Biochemist: What is the target?

Structural biologist: A DUF6510 family protein from Microbacteriaceae, possibly just one domain of it. The site is a largely hydrophobic surface where a strand edge lies near a helix.

Biochemist: The target sequence is: MSTRLDGNALAGPMSEIFGRDMTAVIGRCRNCGDASELARTMVYPDAPGIVVRCPGCREVLFTLVHARGRTLIGFGTIAGLQG

And the starting minibinder, 80 residues long, is: GFHMEIENKKDYLILRLEMDGKKMVLIFKKIKNGFLPVKLILEKKYRKKYSKIIQIILSIAFSFSEEELKELVDEIKKLQ

A model of the two together, with the target as the first chain:
């Protein structure tokens, strides 16, 4: 059963990457032009990681997988972080 | 140390970095008007140096031109 979380679920994973809370940072979507705080994104746990989707168009903004001591970021429609 | 290799494949450009004993791989897909970032692989848990590189990648709204890719490489070299 797939469970949707809001972008506050990104606080831990993104702070590990960026060294600070990223949930108030604006993420831009190149597919629909949405510019919203990461806290407002739709976050889906999807083994082997998470899928983060645009709140405006539901396209994948990016994916994040942590496995075997590595962090893998897959870029979808994410086109900027501002803040 | 710092070490960087650029691997130019038919459909992909692969940037391989090693900084302070940590490895990073950045993969671009070649497209008509430049280089589209598609994957970033970070060895082990994050270090703050990598966050600047990720922010630079994401500051580009679309694909990277050759000139923008050169600028990214120059910014990476400054993180030593």
């Amino acid at each position: 059963m797939s469970t949707r979380l809001d972008g506050n679920a990104l606080a831990g994973p993104m702070s590990e990457i960026f060294g600070r809370d990223m949930t108030a940072v604006i993420g831009r979507c190149r597919n629909c032009g949405d510019a919203s705080e990461l806290a407002r994104t739709m976050v889906y746990p999807d083994a082997p990681g998470i899928v983060v989707r645009c709140p405006g168009c539901r396209e994948v903004l990016f994916t994040l997988v942590h496995a075997r001591g590595r962090t893998l970021i897959g870029f979808g429609t994410i086109a900027g972080l501002q803040g | 140390g710092f070490h960087m290799e650029i691997e130019n494949k038919k459909d992909y450009l692969i940037l391989r970095l090693e900084m302070d004993g940590k490895k990073m791989v950045l993969i671009f897909k070649k497209i008509k008007n430049g280089f589209l970032p598609v994957k970033l692989i970070l060895e082990k848990k994050y270090r703050k140096k990598y966050s600047k590189i990720i922010q630079i990648i994401l500051s580009i709204a679309f694909s990277f031109s050759e000139e923008e890719l050169k600028e990214l490489v120059d910014e990476i070299k400054k993180l030593q």

How do they meet?

Structural biologist: All structures and binding outcomes here are computed, not measured. The binder's fourth strand pairs with the target's backbone from Gly69 to Phe75, while its first helix covers target Phe18, Phe75 and Leu81. Each step changes the best binder so far, the parent.

Biochemist: What does Leu26→His do to affinity?

Structural biologist: It is predicted to leave it about the same. Leu26, on the binder's third strand, only grazes target Phe75. Histidine makes no lasting contact, and the binder docks differently. The parent stays.

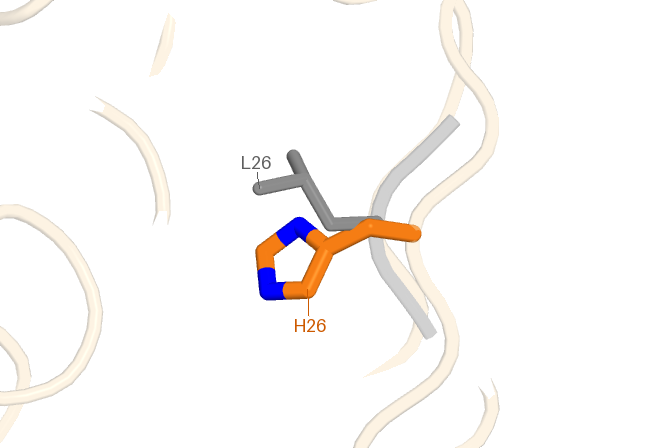
Leu26→His, with the old binder overlaid on the new pose and no target residue near enough to draw; close-ups show old side chains gray, new ones orange and target residues blue. The close-ups each come from a single predicted structure, whose polar contacts are dashed; the discussion ignores those that don't recur across predictions.

Biochemist: With Ala61→Leu, should we expect an improvement?

Structural biologist: No meaningful change is expected. This loop alanine brushes target Arg30 and Ala79. Leucine reaches target Ile73 in a different pose, without net benefit.

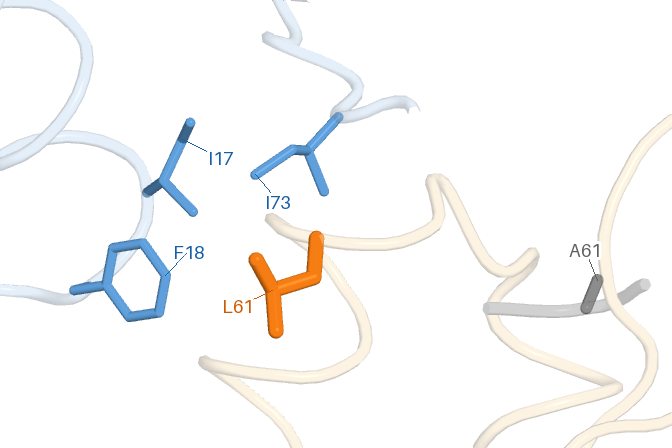
Ala61→Leu, old binder overlaid on the new pose, with target Ile17, Phe18 and Ile73.

Biochemist: How does Glu43→Asp affect the bound state?

Structural biologist: Its predicted stability is essentially unaltered. Either acid on the fourth strand only skims target Gly69 and Arg70. Binder Arg47 gains a hydrogen bond to target Thr71, but the swap isn't kept.

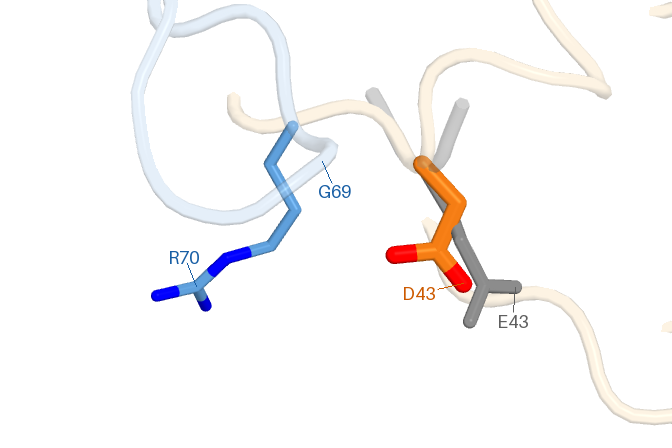
Glu43→Asp with target Gly69 and Arg70.

Biochemist: What happens to affinity with Val38→Gly?

Structural biologist: Little, in the prediction. Valine's backbone hydrogen-bonds to target Phe75. Flexible glycine loses that strand pairing and the pose changes, so a similar outcome needn't mean the same interface.

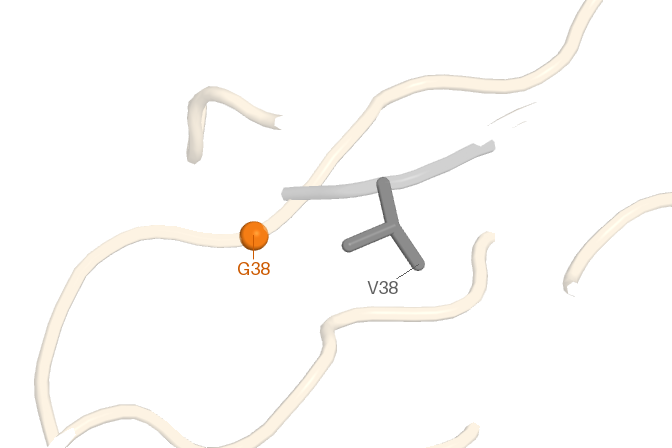
Val38→Gly, old binder overlaid on the new pose, with no target residue within drawing range.

Biochemist: Should Arg47→Glu improve the binder?

Structural biologist: Yes, improvement is expected. This helix position goes from positive to negative, yet both residues merely graze target Ile17, so the contacts don't explain the gain. This becomes the parent.

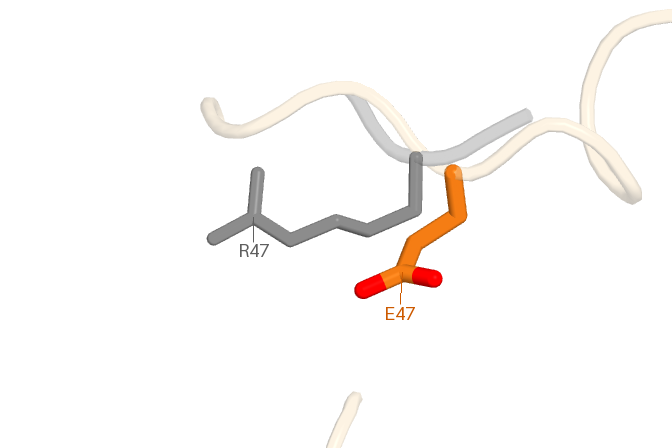
Arg47→Glu, with no target residue near enough to draw.

Biochemist: What is the impact of Leu40→Met + Ser51→Pro on the bound state?

Structural biologist: Its modelled stability hardly changes. Binder Leu40 pairs with the backbone of target Ile73 and rests against Ile73 and Phe75, while Ser51, on the helix, meets target Phe18. Neither replacement holds a contact in the new pose, and we keep neither.

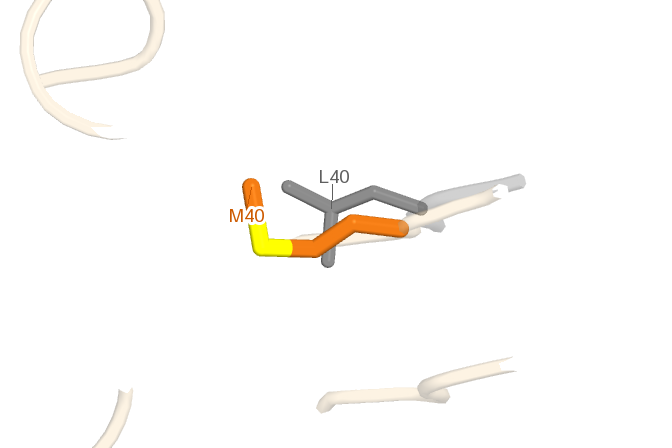
Leu40→Met, old binder overlaid on the new pose, with no target residue in range.

Biochemist: And affinity after Phe62→Gln in the binder?

Structural biologist: Predicted to be much the same. The loop phenylalanine just brushes target Arg30. In another pose, glutamine makes a backbone hydrogen bond with target Arg68 and leans on Leu72, to no advantage.

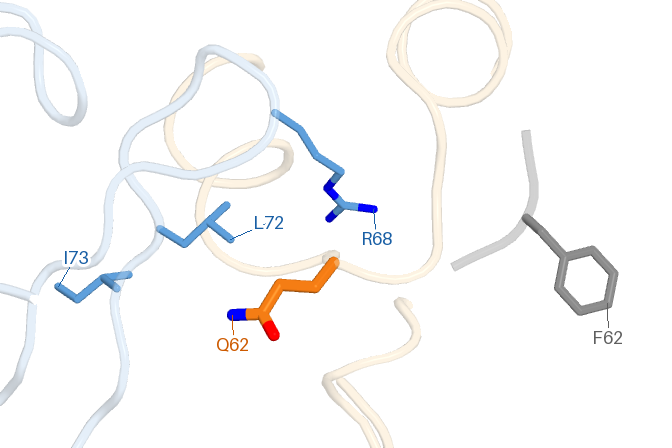
Phe62→Gln, old binder overlaid on the new pose, with target Arg68, Leu72 and Ile73.

Biochemist: Would Glu43→Asp help now that the parent has Glu47?

Structural biologist: No, expect a decline. Aspartate turns a glancing contact into a salt bridge with target Arg70, but binder Leu58 loses target Ile78 amid other rearrangements. The cause is unclear, though this swap helps neither parent, and a new salt bridge guarantees nothing.

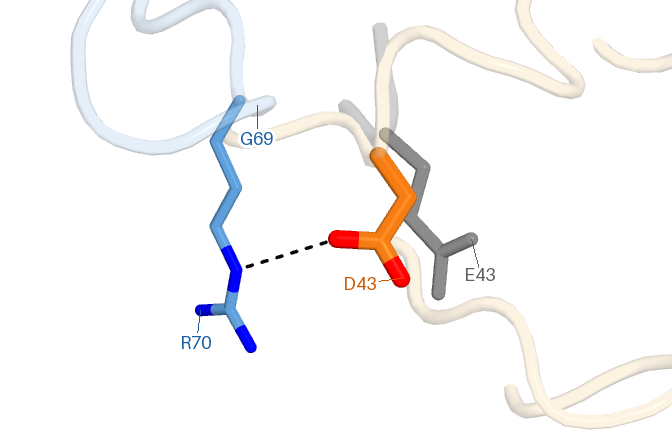
Glu43→Asp in the Glu47 parent, with target Gly69 and Arg70.

Biochemist: How does the bound state respond to Tyr46→Ile?

Structural biologist: It is predicted to be destabilised. The loop tyrosine lies across target Ile17, Phe18 and Gly19. Isoleucine loses those contacts and the pose shifts, suggesting that the ring's reach helps seat the binder.

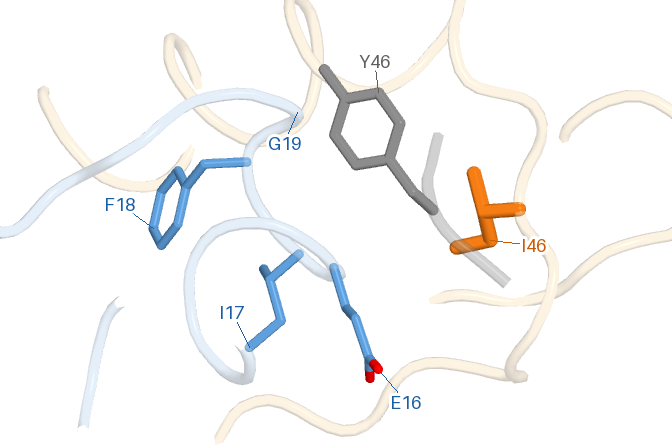
Tyr46→Ile with target Glu16, Ile17, Phe18 and Gly19.

Biochemist: What does Ser51→Asp do to affinity?

Structural biologist: Computed affinity stays about level. Serine touches target Phe18, whereas charged aspartate finds no steady partner and the binder sits differently. The parent stands.

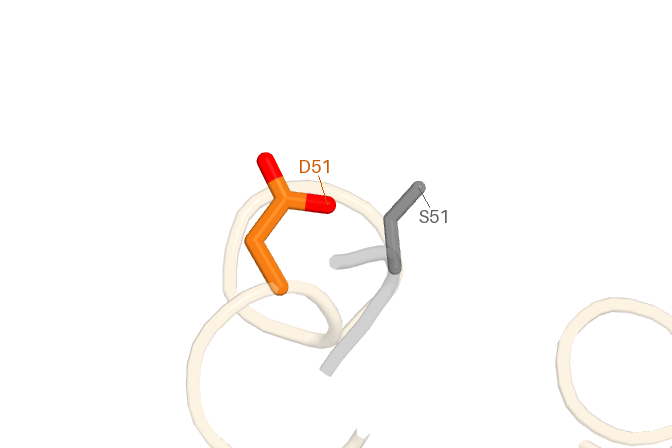
Ser51→Asp, old binder overlaid on the new pose, with no target residue close enough to show.

Biochemist: If we introduce Leu58→Val, should the binder improve?

Structural biologist: No, a decline is expected. From the helix, leucine reaches target Phe75, Ile78, Gly80 and Leu81. Valine keeps none of these and the pose slips. It is probably too short for this hydrophobic patch.

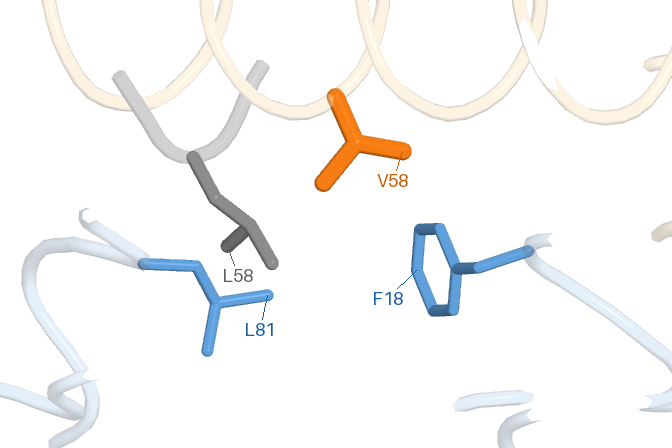
Leu58→Val with target Phe18 and Leu81.

Biochemist: How would you characterise the bound state with Lys39→Gln + Leu58→Phe?

Structural biologist: Stabilised, in the prediction. Strand position 39 stays peripheral with either residue. Phenylalanine keeps target Phe75, Ile78 and Leu81, adds the target's Phe18, Phe62 and Ile73, and makes a backbone hydrogen bond with Gly80. Fuller hydrophobic packing is a plausible reason, but the swaps come together, so neither gets sole credit. Both enter the parent.

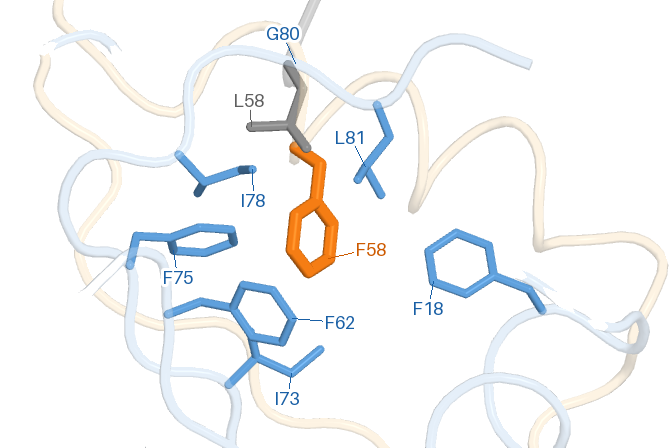
Leu58→Phe with target Phe18, Phe62, Ile73, Phe75, Ile78, Gly80 and Leu81.

Biochemist: What becomes of affinity with Leu40→Arg?

Structural biologist: Predicted affinity falls sharply. Leucine lies against target Ile73 and Phe75 in the middle of the paired strand, and with arginine no reliable pose emerges. A charge probably suits those nonpolar neighbours poorly.

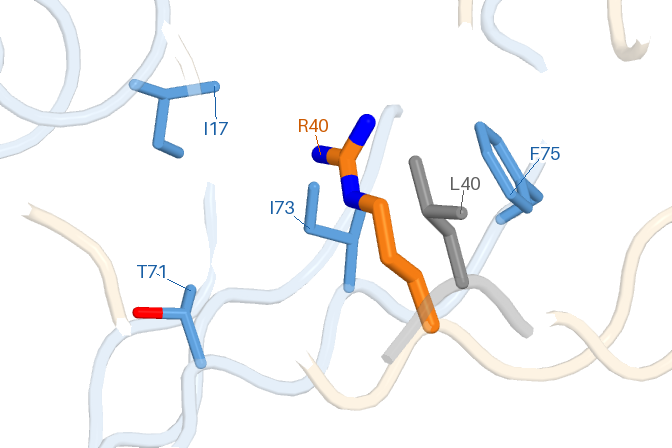
Leu40→Arg, the variant overlaid on the parent's pose, with target Ile17, Thr71, Ile73 and Phe75.

Biochemist: Should we expect a gain from Val38→Arg + Ser51→Trp?

Structural biologist: No, expect a decline. Arginine retains the backbone bond to target Phe75, and tryptophan adds target Gly19 to serine's Phe18 contact. However, binder Phe58 loses target Ile78, and Gln55 loses its hydrogen bond to target Leu81. The added bulk may unsettle the helix, but either swap could be responsible.

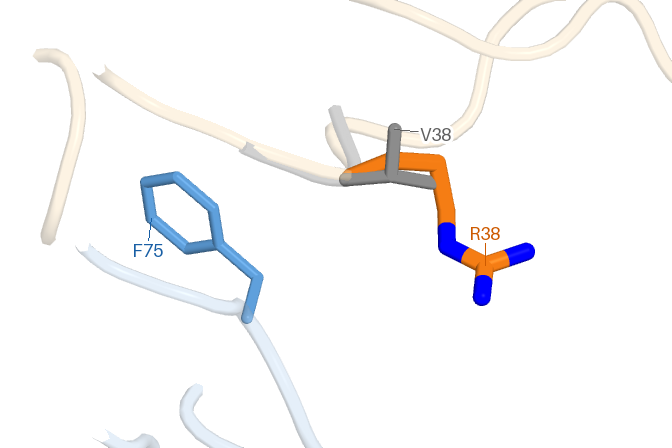
Val38→Arg with target Phe75.

Biochemist: What does Leu40→Thr do to the bound state?

Structural biologist: It is predicted to be strongly destabilised, again with no trustworthy pose. Threonine suits strands, but is smaller and more polar than leucine. Since methionine was tolerated, albeit with a second swap and another pose, I infer that target Ile73 and Phe75 prefer a sizeable nonpolar partner.

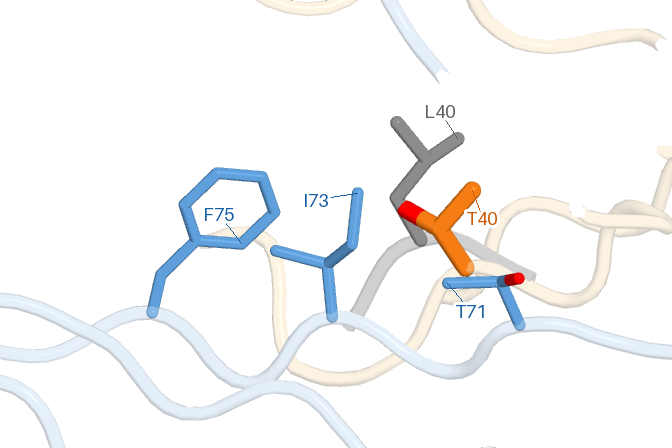
Leu40→Thr, the variant overlaid on the parent's pose, with target Thr71, Ile73 and Phe75.

Biochemist: How does Gln55→Trp affect affinity?

Structural biologist: It raises predicted affinity greatly. Glutamine hydrogen-bonds to the backbone of target Leu81. Tryptophan instead spreads from the helix over target Phe18, Met22, Val25 and Leu81, and burying that greasy surface probably outweighs the lost bond. Binder Lys44 also gains a salt bridge with target Glu16. This is the new parent.

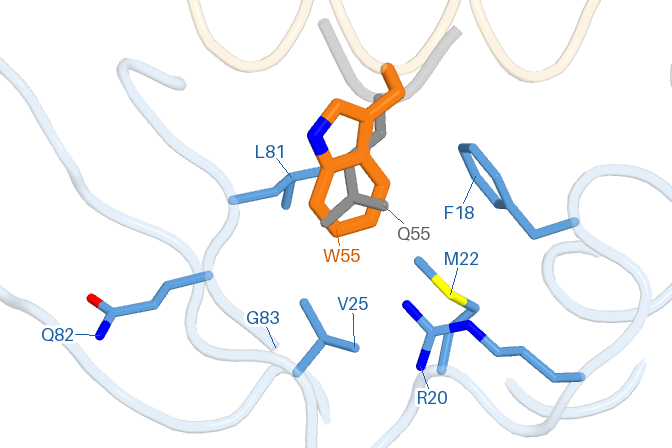
Gln55→Trp with target Phe18, Arg20, Met22, Val25 and Leu81.

Biochemist: Would Phe58→Val improve on that?

Structural biologist: No, a decline is expected. Of phenylalanine's broad patch, valine keeps only target Phe18, and binder Lys44 loses its salt bridge. This lone swap, like the earlier valine, suggests that position 58 needs bulk.

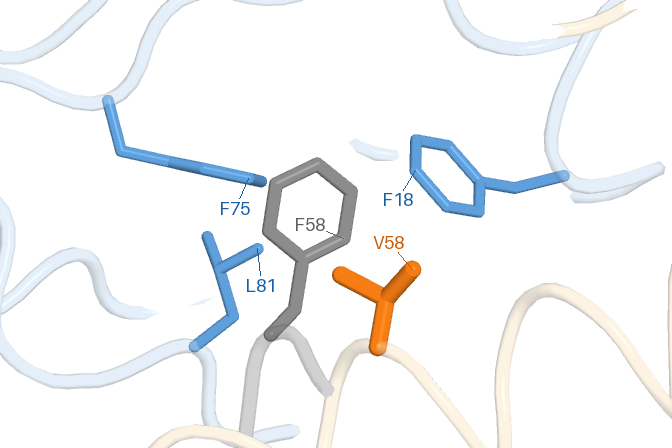
Phe58→Val, old binder overlaid on the new pose, with target Phe18, Phe75 and Leu81.

Biochemist: What is the impact of Leu42→Glu + Ser59→Lys on the bound state?

Structural biologist: It is heavily destabilised in the prediction. Glutamate keeps the strand's backbone bond to target Thr71 but loses leucine's side-chain packing there. On the helix, serine skims target Ala79 to Leu81, while lysine has no steady contact. Binder Lys44 also lets go of target Glu16, His66 and Gly69. An acid may disturb this end of the strand, though the swaps can't be separated.

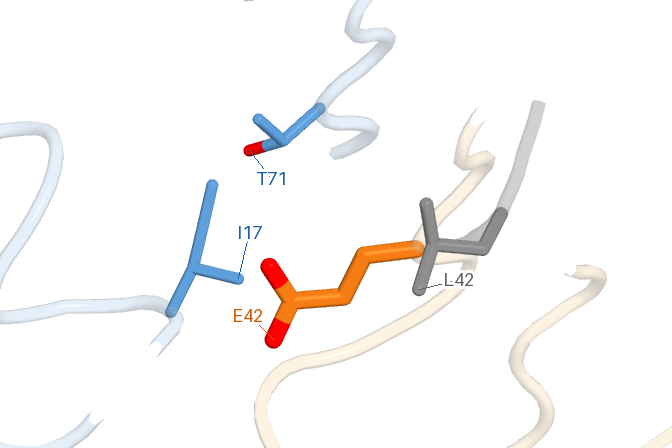
Leu42→Glu with target Ile17 and Thr71.

Biochemist: Which design is best overall?

Structural biologist: The one carrying Lys39→Gln + Arg47→Glu + Gln55→Trp + Leu58→Phe. It is predicted to bind far better than the start, with a confidently modelled interface. Its sequence is: GFHMEIENKKDYLILRLEMDGKKMVLIFKKIKNGFLPVQLILEKKYEKKYSKIIWIIFSIAFSFSEEELKELVDEIKKLQ

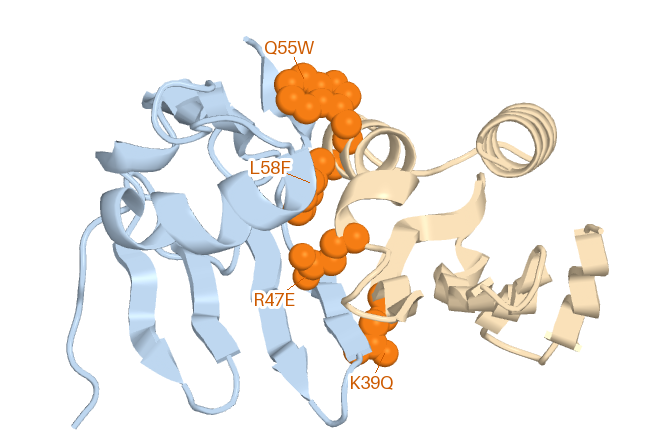
The final complex, with the target pale blue, the binder pale orange and side chains that differ from the start as orange spheres.

Biochemist: So what does this target want from a binder?

Structural biologist: The predictions favor a paired strand backed by large hydrophobic side chains on a helix. Binder positions 38, 40 and 42 bond to the backbone of target Phe75, Ile73 and Thr71, with leucine favored at 40 and retained at 42. Binder Lys44 extends the pairing to target Gly69 and forms a salt bridge with Glu16. On the helix, they favor tryptophan at 55 and phenylalanine at 58, covering the surface around target Phe18 and Leu81. They also prefer glutamate to arginine at 47, where it ends up hydrogen-bonded to target His66 and Thr71 despite the like charge of nearby Glu16.

They disfavor charged or small polar residues at binder position 40, valine at 58, isoleucine in place of Tyr46 and, once Glu47 is present, aspartate at 43. Glutamate at 42 and tryptophan at 51 are also suspect, though each appears only alongside another swap.